# Side-chain changes in a minibinder for archaeal DinB

The target was damage-inducible protein DinB from Archaea, possibly a single domain of it: MEVEELVFKHLADYHLWAGWKMRELLSGLVSDDFTQEVFGTSPRELVQHIVLALETCFYFIEGEKDKSAFDRVKRLPRQELLKRWEVLDTRLSHAIEEIPQDKIMVKHIKEEPFEIDVVDFFLQYLLHTTHHRGQLAKVLSGLGLEVPSTDYLMFFGEHE

The starting design was a 92-residue minibinder: SGNNPNNGEEIDELIDFGKDLYDDIEKYGEKLVKEGNPKYFVDILHLQFMLDHIEDIIEEMEEAGDDATDDEVEEYRQRLEFFLDDFEQLKQ

In silico complex, binder last:
């Protein structure tokens, strides 16, 4: 396997693993903890933000036709929100692992559209999820929970 | 609850609200684009996503007009309030 293919495979697998670690913890929270504000936000608000960003990712890539699902994110019960996050993470990981070679034109607010490699577009959303997963871990720790590390190298220690 | 004879007026108010929200989001997005910092890439696309949705909601309300039911008026209000809240969160 070429180095490029190996790196994207590892990133895709890491993304799924890290998301799974967080969703397992979040699924088991006492109800009040999921919406409890710590440091100006809550686990629910961070998960909702992650999910909305992933929805926008696929809206622009695939031309999602049913926009009404986005309005529902705020109203989804916890387990349905976590399931939606899992679906979107899985789509993103599969898309990145394919190492798409094409480009996408991204429309801009009142500016000319610009071109970006599709793989970089997906990587941006992987990194965005990773950033907010770090915030999520901090909030969960602030609630007094023992939060597993999702550092990149921890993934390799678990998979051999 | 039940029929509200003022649904046409409430729809007109929601259309104005949606248009004002659209303008506020668009103006903020233009500011981020002009700053040109790549760190705003996800934010700028999310703002465009909001604009696309709000435009659709306004169009639906304009088509419904006086025929909107109480439940439809409340659903439109909740949808617009979702984007207002999402926008306020994004700005923080």
């Amino acid at each position: 396997m070429e180095v490029e293919e190996l790196v994207f495979k590892h990133l895709a697998d890491y993304h799924l693993w890290a998301g799974w670690k967080m969703r397992e913890l979040l699924s088991g929270l006492v109800s009040d903890d999921f919406t409890q504000e710590v440091f100006g936000t809550s686990p629910r608000e961070l998960v909702q933000h992650i999910v909305l960003a992933l929805e926008t990712c696929f809206y622009f890539i695939e031309g999602e036709k049913d926009k009404s699902a986005f309005d529902r994110v705020k109203r989804l019960p916890r387990q349905e929100l976590l399931k939606r996050w899992e679906v979107l993470d899985t789509r993103l990981s599969h898309a990145i692992e394919e190492i798409p070679q094409d480009k996408i034109m991204v429309k801009h607010i009142k500016e000319e559209p610009f071109e970006i490699d599709v793989v970089d577009f997906f990587l941006q959303y992987l990194l965005h999820t990773t950033h907010h997963r770090g915030q999520l871990a901090k909030v969960l720790s602030g609630l007094g929970l023992e939060v597993p590390s999702t550092d990149y190298l921890m993934f390799f220690g678990e998979h051999e | 609850s039940g029929n509200n004879p003022n649904n046409g007026e409430e729809i007109d108010e929601l259309i104005d609200f949606g248009k004002d929200l659209y303008d506020d989001i668009e103006k903020y997005g233009e500011k981020l684009v002009k700053e040109g910092n790549p760190k705003y890439f996800v934010d700028i696309l999310h703002l465009q996503f909001m604009l696309d949705h709000i435009e659709d909601i306004i169009e639906e309300m304009e088509e419904a007009g006086d025929d909107a039911t109480d439940d439809e008026v409340e659903e439109y209000r909740q949808r617009l309030e979702f984007f207002l809240d999402d926008f306020e969160q994004l700005k923080q």

The binder's second helix lay across a largely hydrophobic target surface that included Leu52, Tyr59, Phe60, Phe70 and Phe121. Its first helix met the target loop around Ile109 and Lys110, while its third reached target Asp71 and Lys74.

Nothing was measured at the bench; all structures and effects on binding were computed predictions. Each variant was made from, and compared with, the best design so far, called the parent.

## The central helix and its neighbours

The Gly29Val and Gln48Val variant was predicted to bind far worse than the parent. Binder Gly29 had grazed target Ile109, and binder Gln48 had rested on target Phe60. The variant could not be placed reliably on the target. Valine's branched side chain may have crowded the loop or strained a helix, but neither change could be blamed alone.

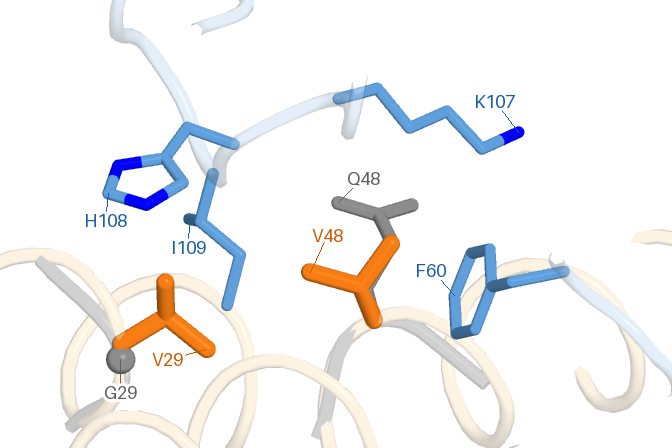
Gly29Val and Gln48Val are laid onto the parent's pose, with old side chains gray, new ones orange, and target Phe60, Lys107, His108 and Ile109 blue. Each close-up shows one of several predicted models, with close polar atoms joined by dashes; the discussion ignores those that don't recur across predictions.

Phe49Gln and His53Val together were expected to raise affinity, and this variant became the parent. Binder Gln49 kept the ring's contacts with target Tyr59 and Phe70 and hydrogen-bonded to target Thr56. Binder Val53 stayed against target Lys67 but lost histidine's contact with Phe70. Either change could have supplied the gain.

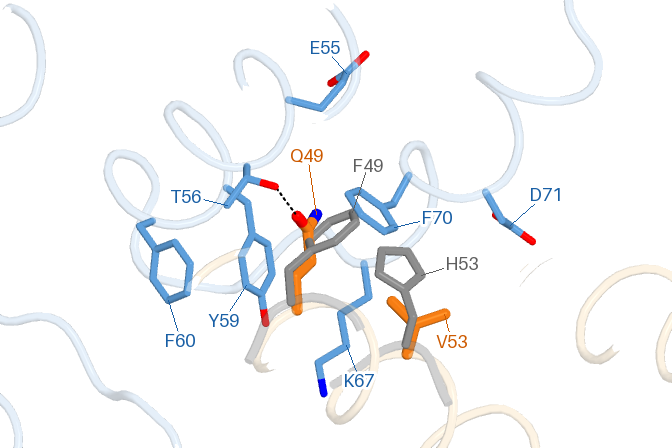
Phe49Gln and His53Val are shown with target Thr56, Tyr59, Lys67 and Phe70.

With His46Leu, modelled binding got better, and the change was kept. Histidine had touched target Leu52 and Phe70, whereas leucine touched only Phe70, and the salt bridge to target Lys74 passed from binder Asp85 to Asp86. A nonpolar side chain probably cost less to bury on this greasy patch.

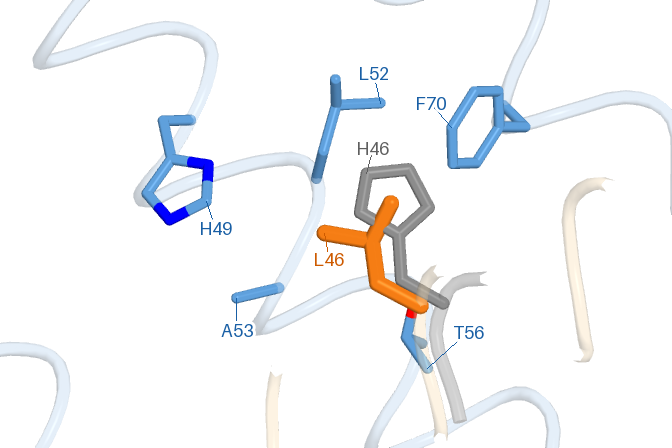
His46Leu is shown with target Leu52, Ala53 and Phe70.

The binder bearing Gln49Ser and Gln89Asn was predicted to engage the target about as tightly as the parent, which was retained. Binder Ser49 preserved the hydrogen bond to target Thr56 and the contacts with Tyr59 and Phe70. On the binder's third helix, Asn89 gave up only a glancing contact with target Glu45.

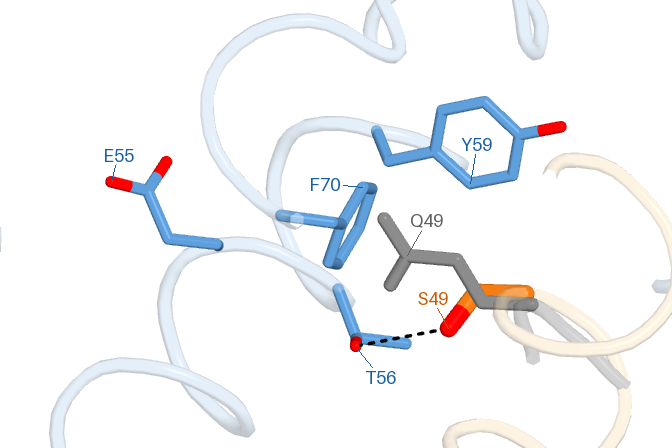
Gln49Ser is shown with target Thr56, Tyr59 and Phe70.

Set against the parent, the Phe41Tyr and Gln48Ser variant had inferior computed binding and was dropped. Binder Phe41 had nestled against target Phe114, Phe121 and Gln124, but tyrosine held no lasting contact, perhaps because its hydroxyl was awkward to bury. Binder Ser48 only brushed target Phe60, Lys107 and Ile109, where glutamine had packed.

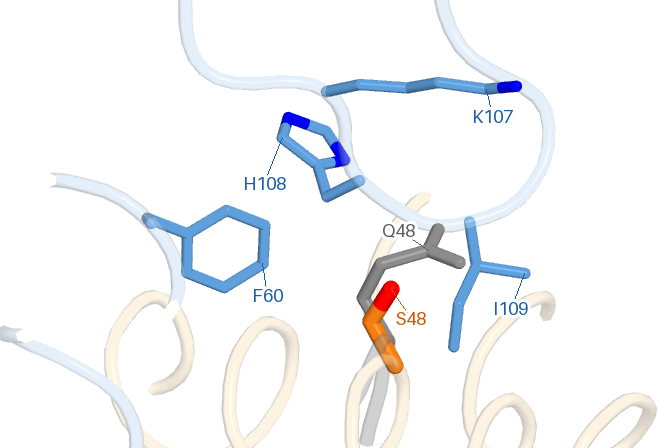
Gln48Ser is shown with target Phe60, Lys107, His108 and Ile109.

Val42Phe and Ile44Ser were expected to lower affinity sharply and were discarded. Binder Val42 had fitted against target Gln124, Tyr125 and His128, and binder Ile44 against target His108 and Ile109. No dependable binding arrangement emerged. The ring may have been too large, the serine too small and polar, or both.

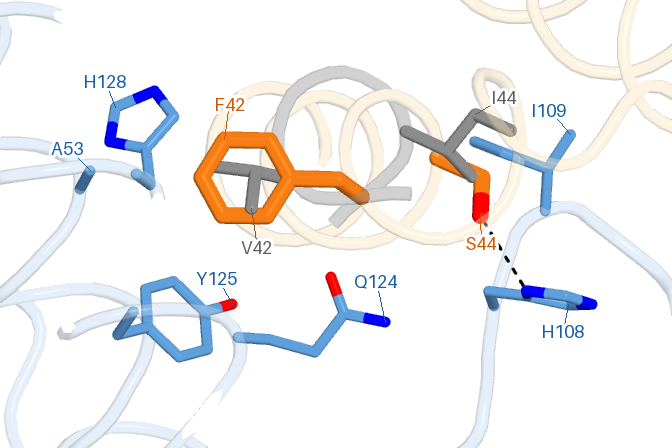
Val42Phe and Ile44Ser are shown with target His108, Ile109, Gln124, Tyr125 and His128.

With Leu45Trp and Gln89Lys, predicted binding stayed about where it was, so the parent stood. Binder Trp45 lost leucine's contact with target Phe60, kept Val106 and Phe121, reached Phe114 and Tyr125, and hydrogen-bonded to His108. Binder Lys89 formed salt bridges with target Glu37 and Glu45. Additional contacts thus did not guarantee a better design.

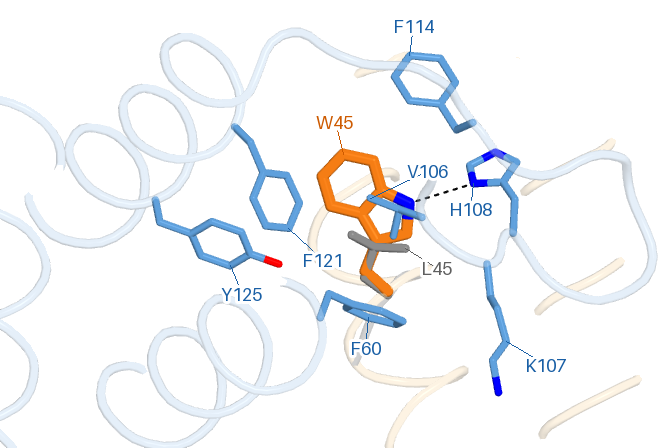
Leu45Trp is shown with target Phe60, Val106, His108, Phe114 and Phe121.

The binder bearing Glu30Leu and Leu45Val was modelled as engaging the target far less tightly and was set aside. Binder Glu30 had formed a salt bridge with target Lys110, and binder Leu45 had reached target Phe60, Val106 and Phe121. The variant's placement was uncertain, but losing the charge and shortening a central side chain were both plausible causes.

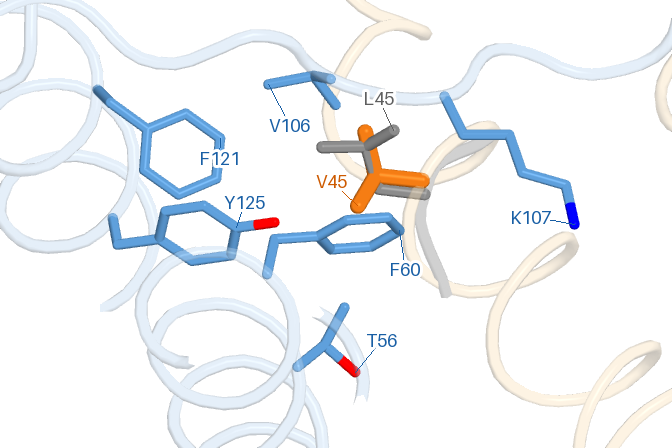
Leu45Val is laid onto the parent's pose beside target Phe60, Val106 and Phe121.

## Around target Phe70 and Asp71

The Arg79Tyr and Phe82Glu variant fell below the parent in predicted binding and was not kept. On the third helix, binder Tyr79 touched target Asp71 but could not replace arginine's salt bridge. Binder Glu82 still lay against target Lys74, yet brought a negative charge near Asp71. Trading attraction for repulsion probably hurt, despite new salt bridges elsewhere.

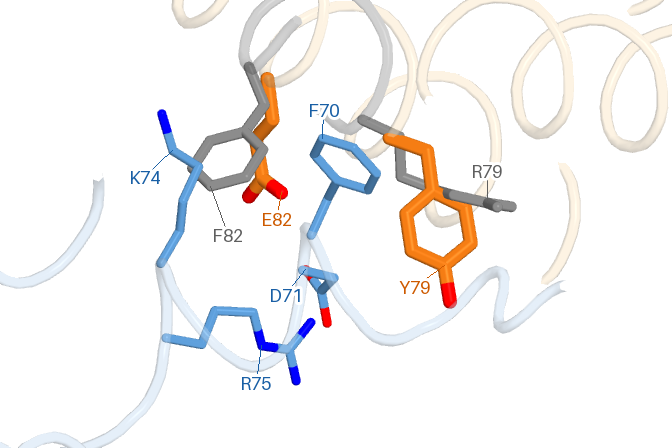
Arg79Tyr and Phe82Glu are shown with target Phe70, Asp71, Lys74 and Arg75.

Gln49Phe and Phe83Leu were expected to raise affinity greatly, and both were carried forward. The restored binder Phe49 gave up the hydrogen bond to target Thr56 but covered Thr56, Tyr59, Phe70 and now Lys67. Binder Leu83 kept the contact with target Phe70 and withdrew from Asp71. The ring plausibly suited its aromatic neighbours, in which case the earlier gain on removing it may have come from His53Val. Neither pair isolated position 49, however.

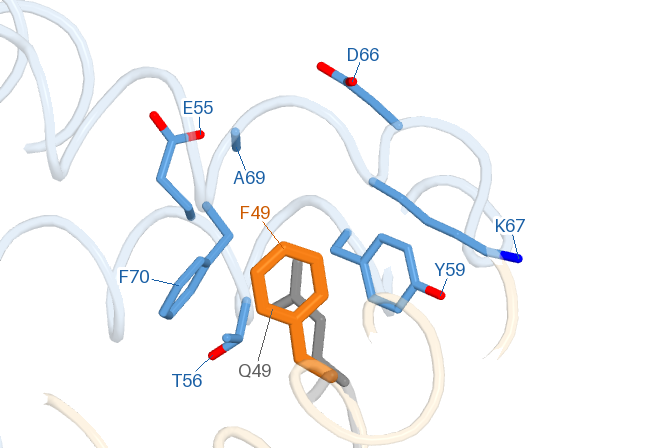
Gln49Phe is shown with target Thr56, Tyr59, Lys67 and Phe70.

## The target loops bearing Lys110 and Lys67

With Glu26Asp and Leu47His, computed binding got much worse, and the parent remained. Binder Asp26 formed a salt bridge with target Lys110, where glutamate had packed, while binder His47 skimmed target Ile109 just as leucine had. These contacts did not explain so large a loss.

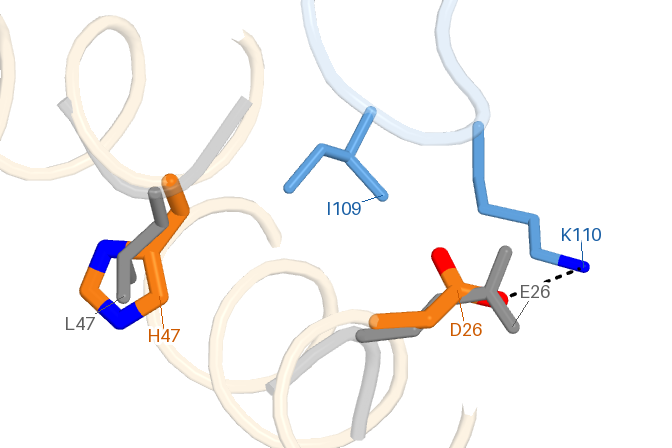
Glu26Asp and Leu47His are shown with target Ile109 and Lys110.

The binder bearing Asp56Tyr was predicted to hold the target about as tightly as the parent and was not adopted. Tyrosine, on the second helix, lost the salt bridge to target Lys67 but still leaned on that residue. Packing along the lysine's hydrocarbon stem may have offset the missing charge.

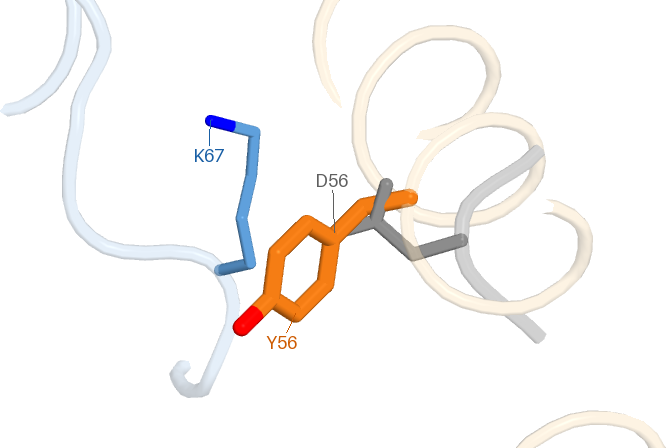
Asp56Tyr is shown with target Lys67.

The Leu46Met and Asp52Glu variant was essentially indistinguishable from the parent in modelled binding, and neither change was kept. Binder Leu46 had touched target Thr56 in this parent; methionine instead reached target His49, Leu52, Ala53 and Phe70. Binder Glu52 retained the hydrogen bond to target Tyr59 and added a salt bridge to Lys107, but remained near the like-charged Glu64. Ordering longer, more flexible side chains may have cancelled any benefit.

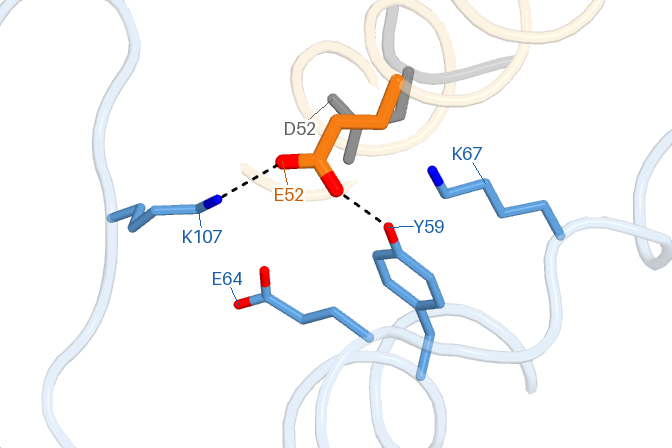
Asp52Glu is shown with target Tyr59, Glu64, Lys67 and Lys107.

## The end of the third helix and the middle of the second

Asp86Phe and Gln89Lys were expected to raise affinity, and this variant became the parent. Binder Phe86 surrendered a salt bridge to target Lys74 but spread from target Phe70 onto His49 and Leu52. Binder Lys89 turned a simple contact with target Glu45 into salt bridges with Glu37 and Glu45. Lys89 had brought no net gain alongside Leu45Trp, which suggested, without proving, that the hydrophobic residue at 86 mattered.

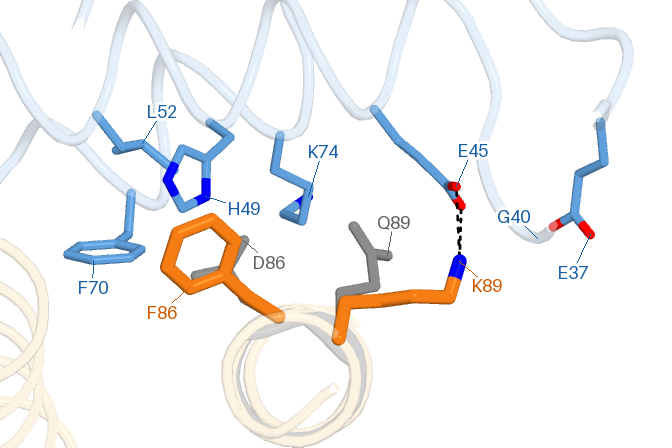
Asp86Phe and Gln89Lys are shown with target Glu37, Glu45, His49, Leu52 and Phe70.

With Ile44Leu and Gln48Trp, predicted binding got worse, so both were dropped. Binder Leu44 only grazed target His108, where isoleucine had sat snugly. Binder Trp48 covered target Phe60 and the loop from Lys107 to Ile109, but lost glutamine's hydrogen bond to the Ile109 backbone. Extra bulk apparently did not compensate for these losses.

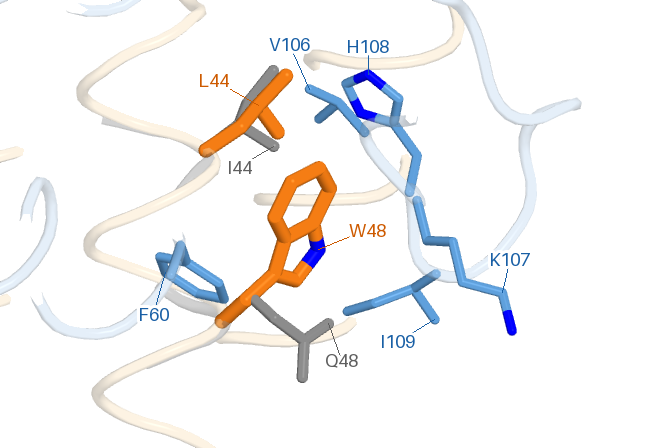
Ile44Leu and Gln48Trp are shown with target Phe60, Lys107, His108 and Ile109.

The binder bearing Gln48Ser and Phe49Tyr was computed to engage the target about as tightly as the parent, which stayed in place. Binder Ser48 lost the backbone hydrogen bond and most of glutamine's packing. Binder Tyr49 kept most of the ring's contacts and hydrogen-bonded to the target backbone at Asp66, Ser68 and Ala69. A loss and a gain may have balanced, or both changes may have mattered little.

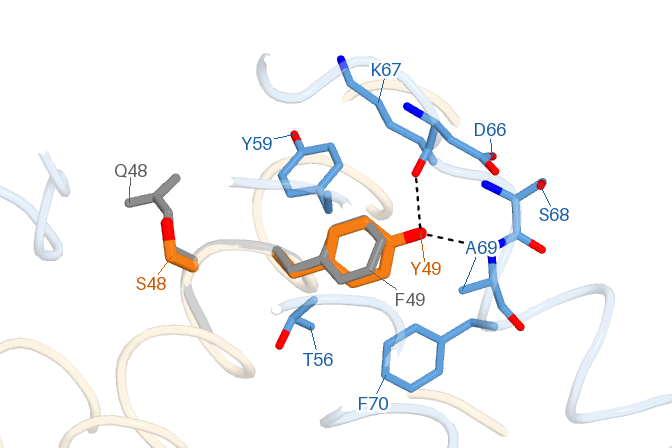
Gln48Ser and Phe49Tyr are shown with target Tyr59, Asp66, Ser68, Ala69 and Phe70.

The Phe86Leu and Lys89Gln variant roughly matched the parent in predicted binding and did not replace it. Binder Leu86 held on to target Leu52 and Phe70 but not His49, and binder Gln89 touched target Glu45 without salt bridges. This suggested that a smaller hydrophobic residue sufficed at 86 and that the charge at 89 was dispensable.

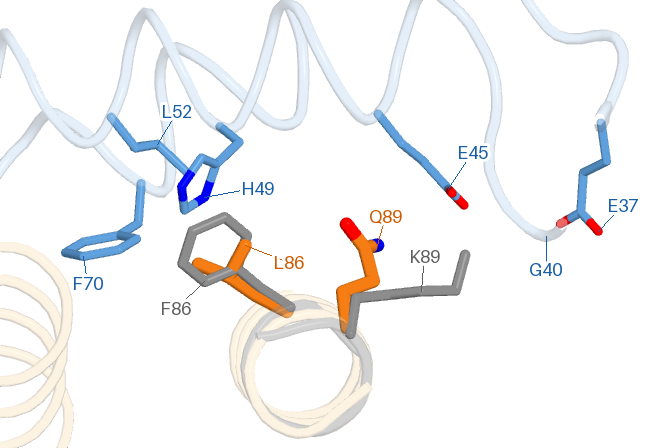
Phe86Leu and Lys89Gln are shown with target Glu37, Glu45, His49, Leu52 and Phe70.

## The whole interface

The best design overall was the variant that introduced Asp86Phe and Gln89Lys: SGNNPNNGEEIDELIDFGKDLYDDIEKYGEKLVKEGNPKYFVDILLLQFMLDVIEDIIEEMEEAGDDATDDEVEEYRQRLEFLLDFFEKLKQ

It differed from the start by His46Leu, His53Val, Phe83Leu, Asp86Phe and Gln89Lys, with position 49 back at phenylalanine. It was predicted to bind far better than the start, through a confidently modelled interface.

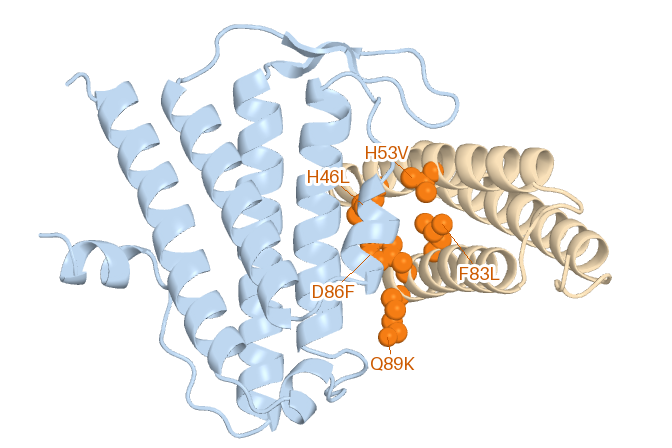
The final complex is shown with the target pale blue, the binder pale orange, and side chains that differ from the start as orange spheres.

The predictions favored a hydrophobic face on the binder's second helix, built from Phe41, Val42, Ile44, Leu45, Leu46, Phe49 and Val53, with Gln48 reaching the backbone of target Ile109. Only Leu46 showed its benefit in isolation; the other preferences were inferred from paired changes. Tryptophan at 45, methionine at 46 and tyrosine at 49 were tolerated in their pairs.

On the binder's third helix, the predictions favored hydrophobic residues at 82, 83 and 86 around target Leu52 and Phe70. Complementary charges lined the rim, with binder Glu30 facing target Lys110 and binder Arg79 facing target Asp71, although the charges at binder positions 56 and 89 appeared replaceable.

The changes to avoid, each seen only with a partner, were valine at binder positions 29, 45 or 48; a larger side chain at 41, 42 or 48; serine or leucine at 44; loss of charge at 30 or 79; an acid at 82; and Asp26 combined with His47.